The target is TerB, a protein from Planctomycetota whose family is named for bacterial resistance to tellurite; the chain shown may be one domain of it. The binder is a nanobody, a single antibody domain that reaches its target through loops called CDRs.

Target sequence: MSLFDDVLGDSDAFSEKSFGPQEGFAGILISASACDGHTSDEEVRGVMKILGRMKLYSRLSDSNFGSMMDRLLGVLKKGGPEKLIQKSIPAIPPELRETAFVNACDIVLADGVVENDEKEFIDQMMRQLEIEGNRAKTIIKVMVYKNKG

The site is a helical surface of mixed character. V44, M48, F65, G66 and M69 offer nonpolar ground, and around them stand the acids D41, D62 and D70, the bases R45 and K77, and the small polar residues S63 and S67. A partner here has to satisfy grease and negative charge together.

Starting binder: QVQLVESGGGLVQAGGSLRLSCAVSGRTSGIRTAGWFRQAPGKEREFVATISWSGGTTLYADSVKGRFTISRDTAKNMVFLQMNSLKIEDTALYYCAVSFLSLEFLLDGRGLYFYWGQGTQVTVSS

Both chains are numbered sequentially, not by an antibody scheme. In the starting binder, R32 in CDR1 forms a salt bridge with target D70, and CDR3 does nearly everything else. F100 packs against D62 and S63, L101 against G66 and M69, F105 against D70, L73 and G74, L112 against D41, V44, R45 and M48, and F114 against M48. S102 hydrogen-bonds to D70, Y115 hydrogen-bonds to D62, and E104 forms a salt bridge with K77. D108 lies near D41, which has the same charge.

Every structure and binding effect described here is computed; none has been measured in a laboratory. Each mutant starts from the best design so far and replaces it only by ranking higher; otherwise its swaps are dropped. All swaps lie in CDR3 unless CDR1 is named.

The first mutant carries L101Y and F105V. It is inferior by the score to the starting design. The old leucine sits on G66 and M69, and the old phenylalanine on D70, L73 and G74. The model finds no dependable pose for the mutant, so its new contacts cannot be read. Tyrosine may simply be too large and polar for the leucine's place.

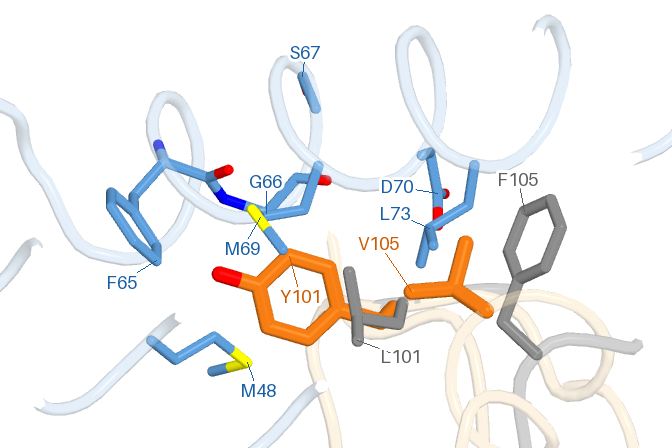
L101Y and F105V, laid onto the earlier design's pose, with old side chains in gray, new ones in orange and target residues M48, F65, G66, S67, M69, D70 and L73 in blue. Each close-up shows one of several predicted models, with close polar atoms joined by dashes; only those that persist from model to model count as bonds in the text.

F100H, L112W and Y115R come next, together. Predicted binding is weaker than for the best design so far. The swaps replace the packing of F100 on D62 and S63, the broad contact of L112 with D41, V44, R45 and M48, and the hydrogen bond from Y115 to D62. No reliable pose emerges. One plausible cause is the bulk of tryptophan where leucine already fits closely.

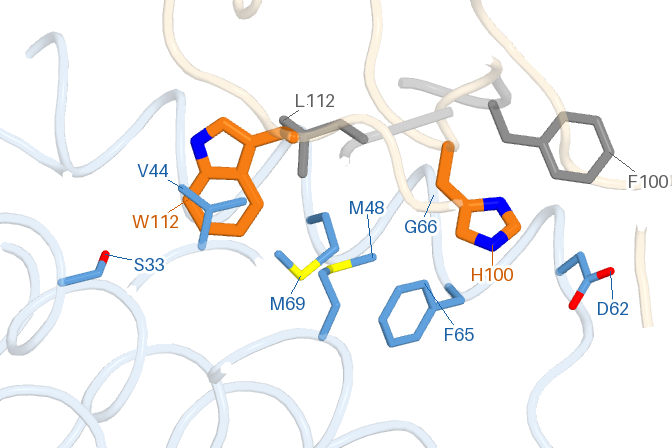
F100H and L112W near target residues S33, V44, M48, D62, F65, G66 and M69.

Another mutant combines L107H, R110G and L112V. It is predicted to be strongly beneficial, and all three swaps carry forward. V112 keeps every contact L112 had, with D41, V44, R45 and M48. Position 107, which only grazed D41, now makes a backbone hydrogen bond to it, as does D108, while G111 gains one to R45. G110 touches D41 and R45 only lightly. Glycine's flexibility may help the loop come this close, but the three swaps are not separated.

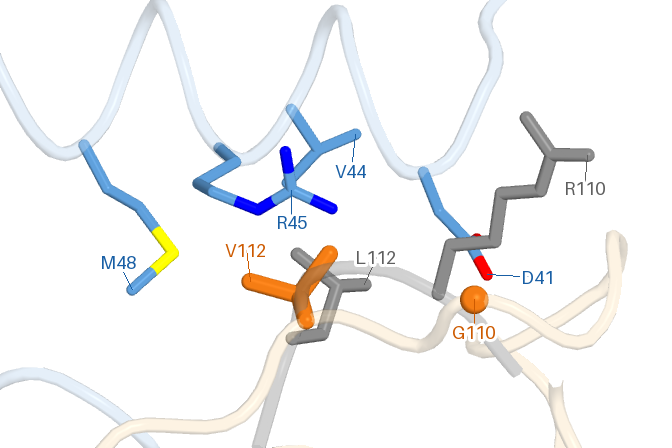
R110G and L112V beside target residues D41, V44, R45 and M48.

L101P, S102D and G109N are then tried on this new background. The mutant is far inferior by the score. L101 had packed on G66 and M69, S102 had hydrogen-bonded to D70 through both backbone and side chain, and G109 had only brushed D41. The mutant's pose is too uncertain to interpret. Aspartate at 102 would place a negative charge near D70, itself negative, which is a likely handicap.

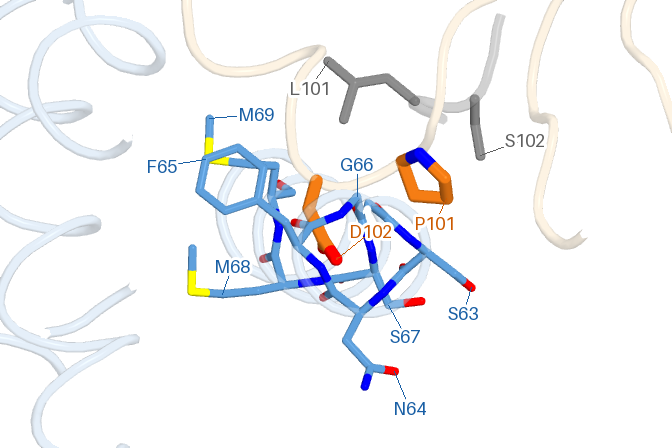
L101P and S102D, laid onto the earlier design's pose, near target residues D62, S63, N64, F65, G66, S67, M68 and M69.

With F105Y and Y115L, the mutant is predicted to be strongly deleterious. F105 packs on D70, L73 and G74 in the best design so far; Y115 both packs on D62 and hydrogen-bonds to it. What replaces these contacts is unclear, as the model commits to no pose. Leucine has no side-chain group to hydrogen-bond with D62, which may account for part of the loss.

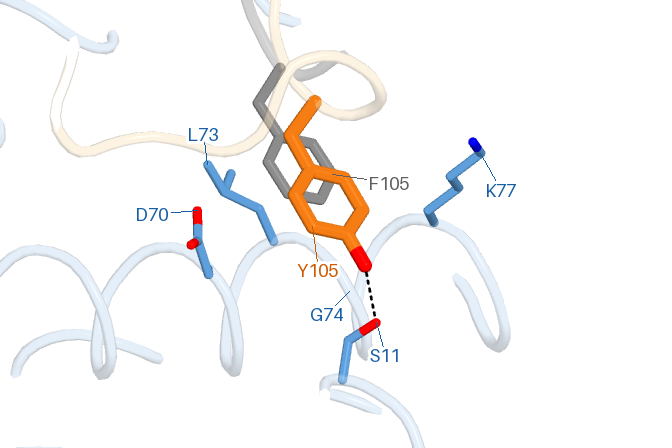
F105Y near target residues S11, D70, L73, G74 and K77.

F100I, G110S and Y115D form the next mutant, for which predicted binding is much weaker. F100 had covered D62 and S63, G110 had lightly touched D41 and R45, and Y115 had held D62. Their replacements cannot be placed with confidence. Aspartate at 115 probably repels D62, since both are acidic.

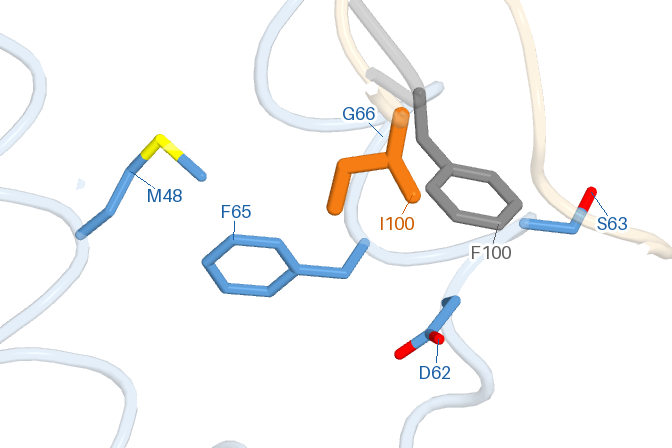
F100I near target residues M48, D62, S63, F65 and G66.

Now F100L, E104L and G110P are combined. By the score, the result is far inferior to the best design so far. The swaps remove the phenylalanine ring over D62 and S63, the partner of K77 in a salt bridge, and a glycine close to D41 and R45. Again no trustworthy pose is available. Leucine at 104 has no charge to offer K77, a probable cost, though the mutant does not isolate it.

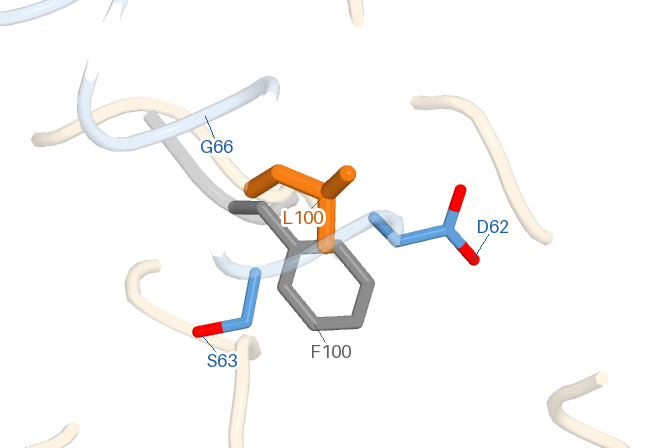
F100L, laid onto the earlier design's pose, near target residues D62, S63 and G66.

F100L returns, this time with F114K. The mutant is predicted to be deleterious, and here the contacts can be followed. L100 still packs on D62 but loses S63. F114 had packed on M48, D62 and F65; K114 instead forms a salt bridge with D62. R32 gains packing on S67 and H107 a hydrogen bond to D41, while L101 loses G66 and E104 loses its salt bridge with K77. The new charge pair seems not to repay the lost nonpolar packing.

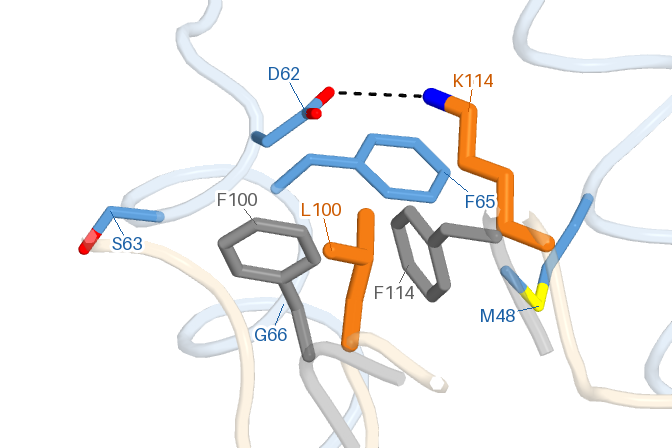
F100L and F114K near target residues M48, D62, S63, F65 and G66.

F100A and F105G make a mutant with two much smaller side chains. Its predicted binding is far weaker. A100 only skims D62, S63, G66 and D70, where F100 had packed firmly on the first two. G105 keeps no steady contact with the target, and new packing of R32 on S67 does not rescue the design. Alanine is probably too small to cover the ground phenylalanine did.

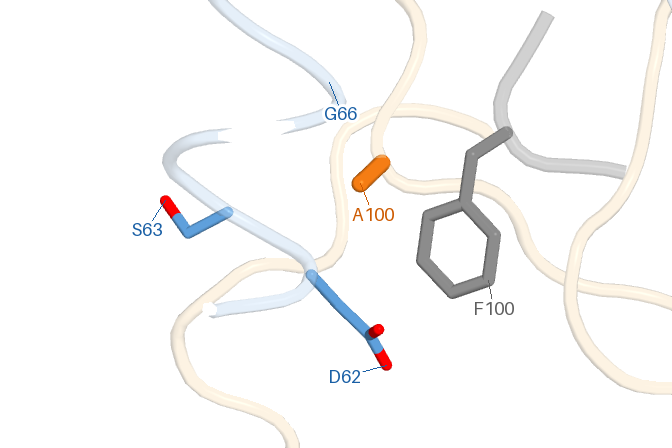
F100A near target residues D62, S63 and G66.

S29Y, in CDR1, joins S102H and F105Y. This mutant is far inferior by the score, yet most contacts survive. Y29 grazes S63 just as S29 did. H102 retains both hydrogen bonds to D70 and adds packing, and Y105 still covers D70, L73 and G74. The visible loss is the salt bridge between E104 and K77, which alone does not explain so large a drop.

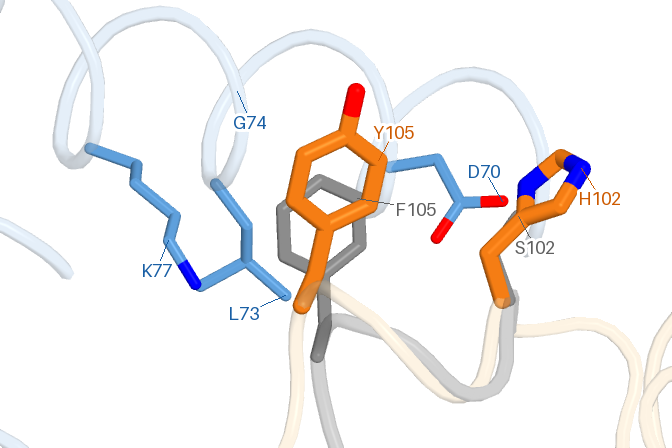
S102H and F105Y near target residues D70, L73, G74 and K77.

F105L, G110V and F114Y are tested together. The combination is predicted to be strongly deleterious. In the best design so far, F105 lies on D70, L73 and G74, G110 comes near D41 and R45, and F114 packs on M48, D62 and F65. The mutant's own contacts remain unresolved. Valine is bulkier and less flexible than glycine, which may disturb the loop at 110.

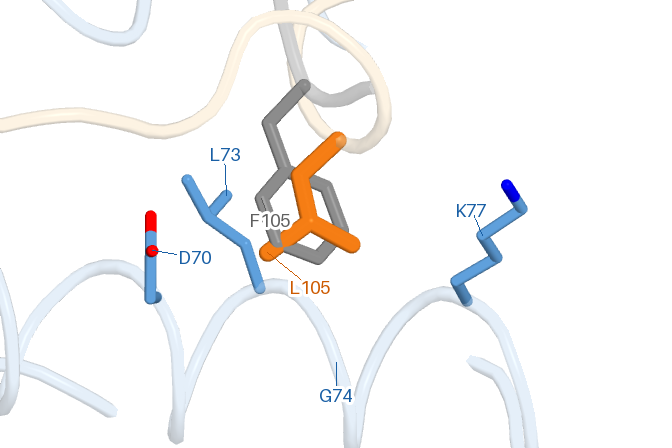
F105L, laid onto the earlier design's pose, near target residues D70, L73, G74 and K77.

The following mutant has S102T, E104L and G111P. Predicted binding is much weaker than for the best design so far. S102 had hydrogen-bonded to D70, E104 had paired with K77, and the backbone of G111 had hydrogen-bonded to D41 and R45. None of this can be traced in the mutant, whose pose is not dependable. Rigid proline is a likely poor substitute for a flexible glycine whose backbone does the work.

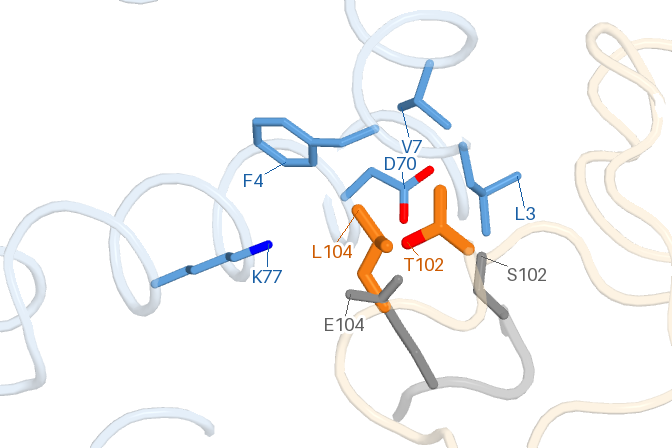
S102T and E104L near target residues L3, F4, V7, D70 and K77.

L101F, D108Y and V112F enter as a trio. The mutant is far inferior by the score. L101 had packed on G66 and M69, and V112 on D41, V44, R45 and M48; D108 had a backbone hydrogen bond to D41 despite their like charges. The model offers no secure picture of the replacements. Two added aromatic rings may be more than these close-fitting places can take.

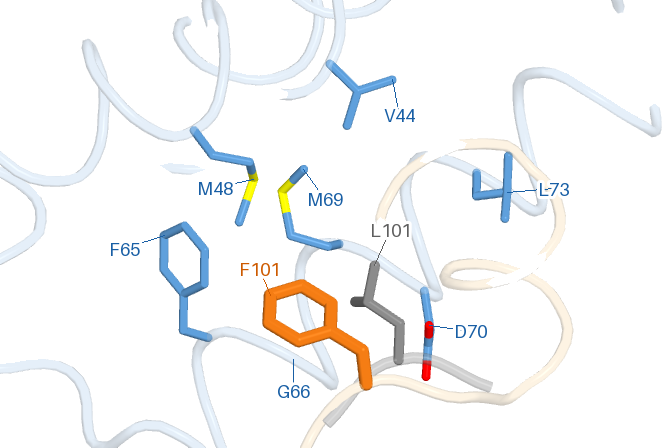
L101F near target residues V44, M48, F65, G66, M69, D70 and L73.

R32K, in CDR1, is paired with F105G. The mutant is superior by the score, so both swaps carry forward. K32 gives up the hydrogen bond R32 made to S67 but keeps the salt bridge with D70, as its positive charge would suggest. G105 abandons the packing on D70, L73 and G74. Backbone hydrogen bonds to D41 appear at G109 and G110, while those from D108 to D41 and from G111 to R45 disappear. Which swap brings the gain is not settled.

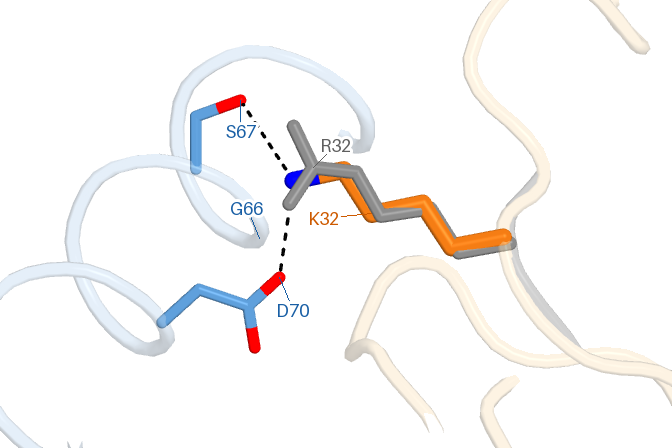
R32K near target residues G66, S67 and D70.

On that background come F100V, S102I and Y115M. They are predicted to be strongly deleterious together. F100 had packed on D62 and S63, S102 had hydrogen-bonded to D70, and Y115 had both packed on D62 and hydrogen-bonded to it. The mutant yields no firm pose. Isoleucine cannot offer D70 a side-chain hydrogen bond, so lost polarity is one probable factor.

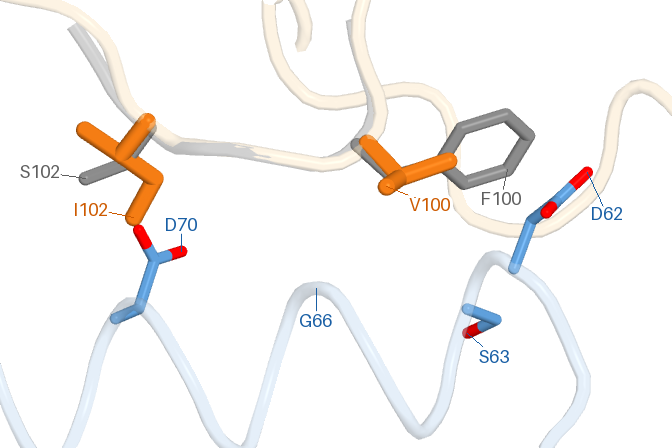
F100V and S102I, laid onto the earlier design's pose, near target residues D62, S63, G66 and D70.

L101K, G109S and V112Y are combined next. Predicted binding is again much weaker. They replace the leucine on G66 and M69, the glycine whose backbone hydrogen-bonds to D41, and the valine on D41, V44, R45 and M48. The new contacts stay unknown for want of a credible pose. A charged lysine is likely to suit the nonpolar surface of M69 poorly.

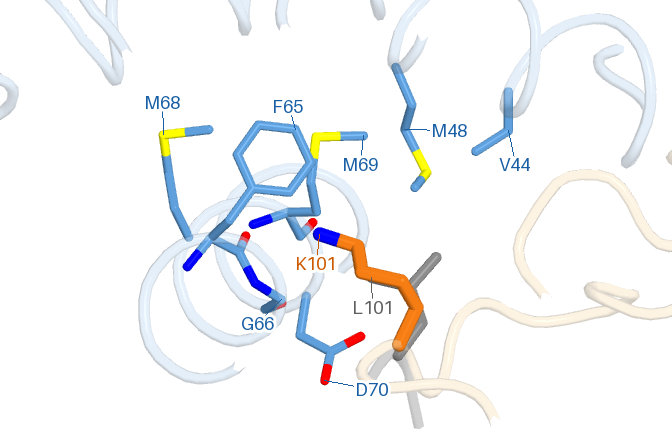
L101K, laid onto the earlier design's pose, near target residues V44, M48, F65, G66, M68, M69 and D70.

V112D and F114I make up another mutant, and it is far inferior by the score. V112 had packed on D41, V44, R45 and M48, and F114 on M48, D62 and F65. No pose can be relied on for the pair. Aspartate brings charge to a place beside V44 and M48, where a nonpolar side chain had served, and this probably hurts.

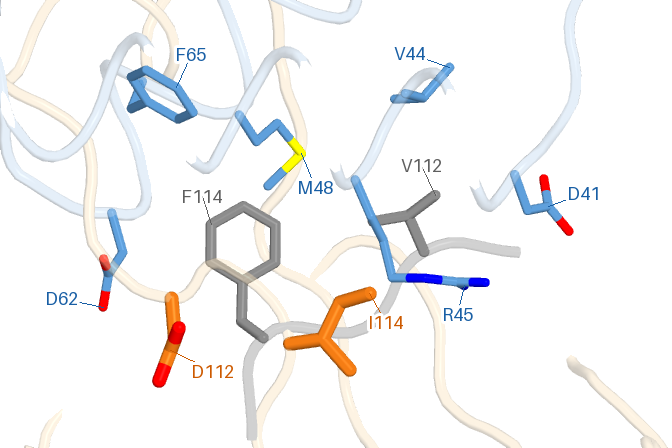
V112D and F114I, laid onto the earlier design's pose, near target residues D41, V44, R45, M48, D62 and F65.

The overall best is therefore the mutant that introduced R32K and F105G on top of L107H, R110G and L112V. It is predicted to be far superior to the starting design, with a confidently modelled interface.

Final design: QVQLVESGGGLVQAGGSLRLSCAVSGRTSGIKTAGWFRQAPGKEREFVATISWSGGTTLYADSVKGRFTISRDTAKNMVFLQMNSLKIEDTALYYCAVSFLSLEGLHDGGGVYFYWGQGTQVTVSS

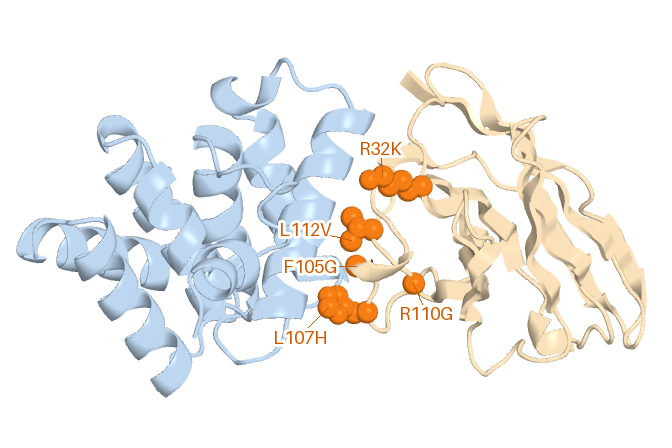
The whole final complex, with the target in pale blue, the binder in pale orange and the side chains that differ from the start as orange spheres.

What this target wants, as far as the predictions go, is a CDR3 that lays nonpolar side chains on the helices and meets the acids with polar groups, positive charge and its own backbone. They favor phenylalanine at 100 over D62 and S63, as every smaller or more polar replacement there belongs to a losing mutant. They favor leucine at 101 on G66 and M69, and a compact aliphatic residue at 112 beside V44 and M48, where valine does well and aromatic rings or an acid appear only in losing mutants. Phenylalanine at 114 covers M48 and F65, and even a lysine that pairs with D62 does not make up for it. Serine at 102 and tyrosine at 115 supply hydrogen bonds to D70 and D62, and a positive charge at 32 answers D70. Glycines at 109, 110 and 111 let the backbone reach D41, so bulk or proline there is best avoided. Position 105 needs no large side chain, since glycine is accepted alongside R32K. The salt bridge from E104 to K77 looks secondary, as the final interface does not show it, though E104L occurs only in losing mutants. Extra negative charge facing D62 or D70 is a poor bet. Because nearly all these swaps were tested in company, each preference is a lead to test singly, not a settled rule.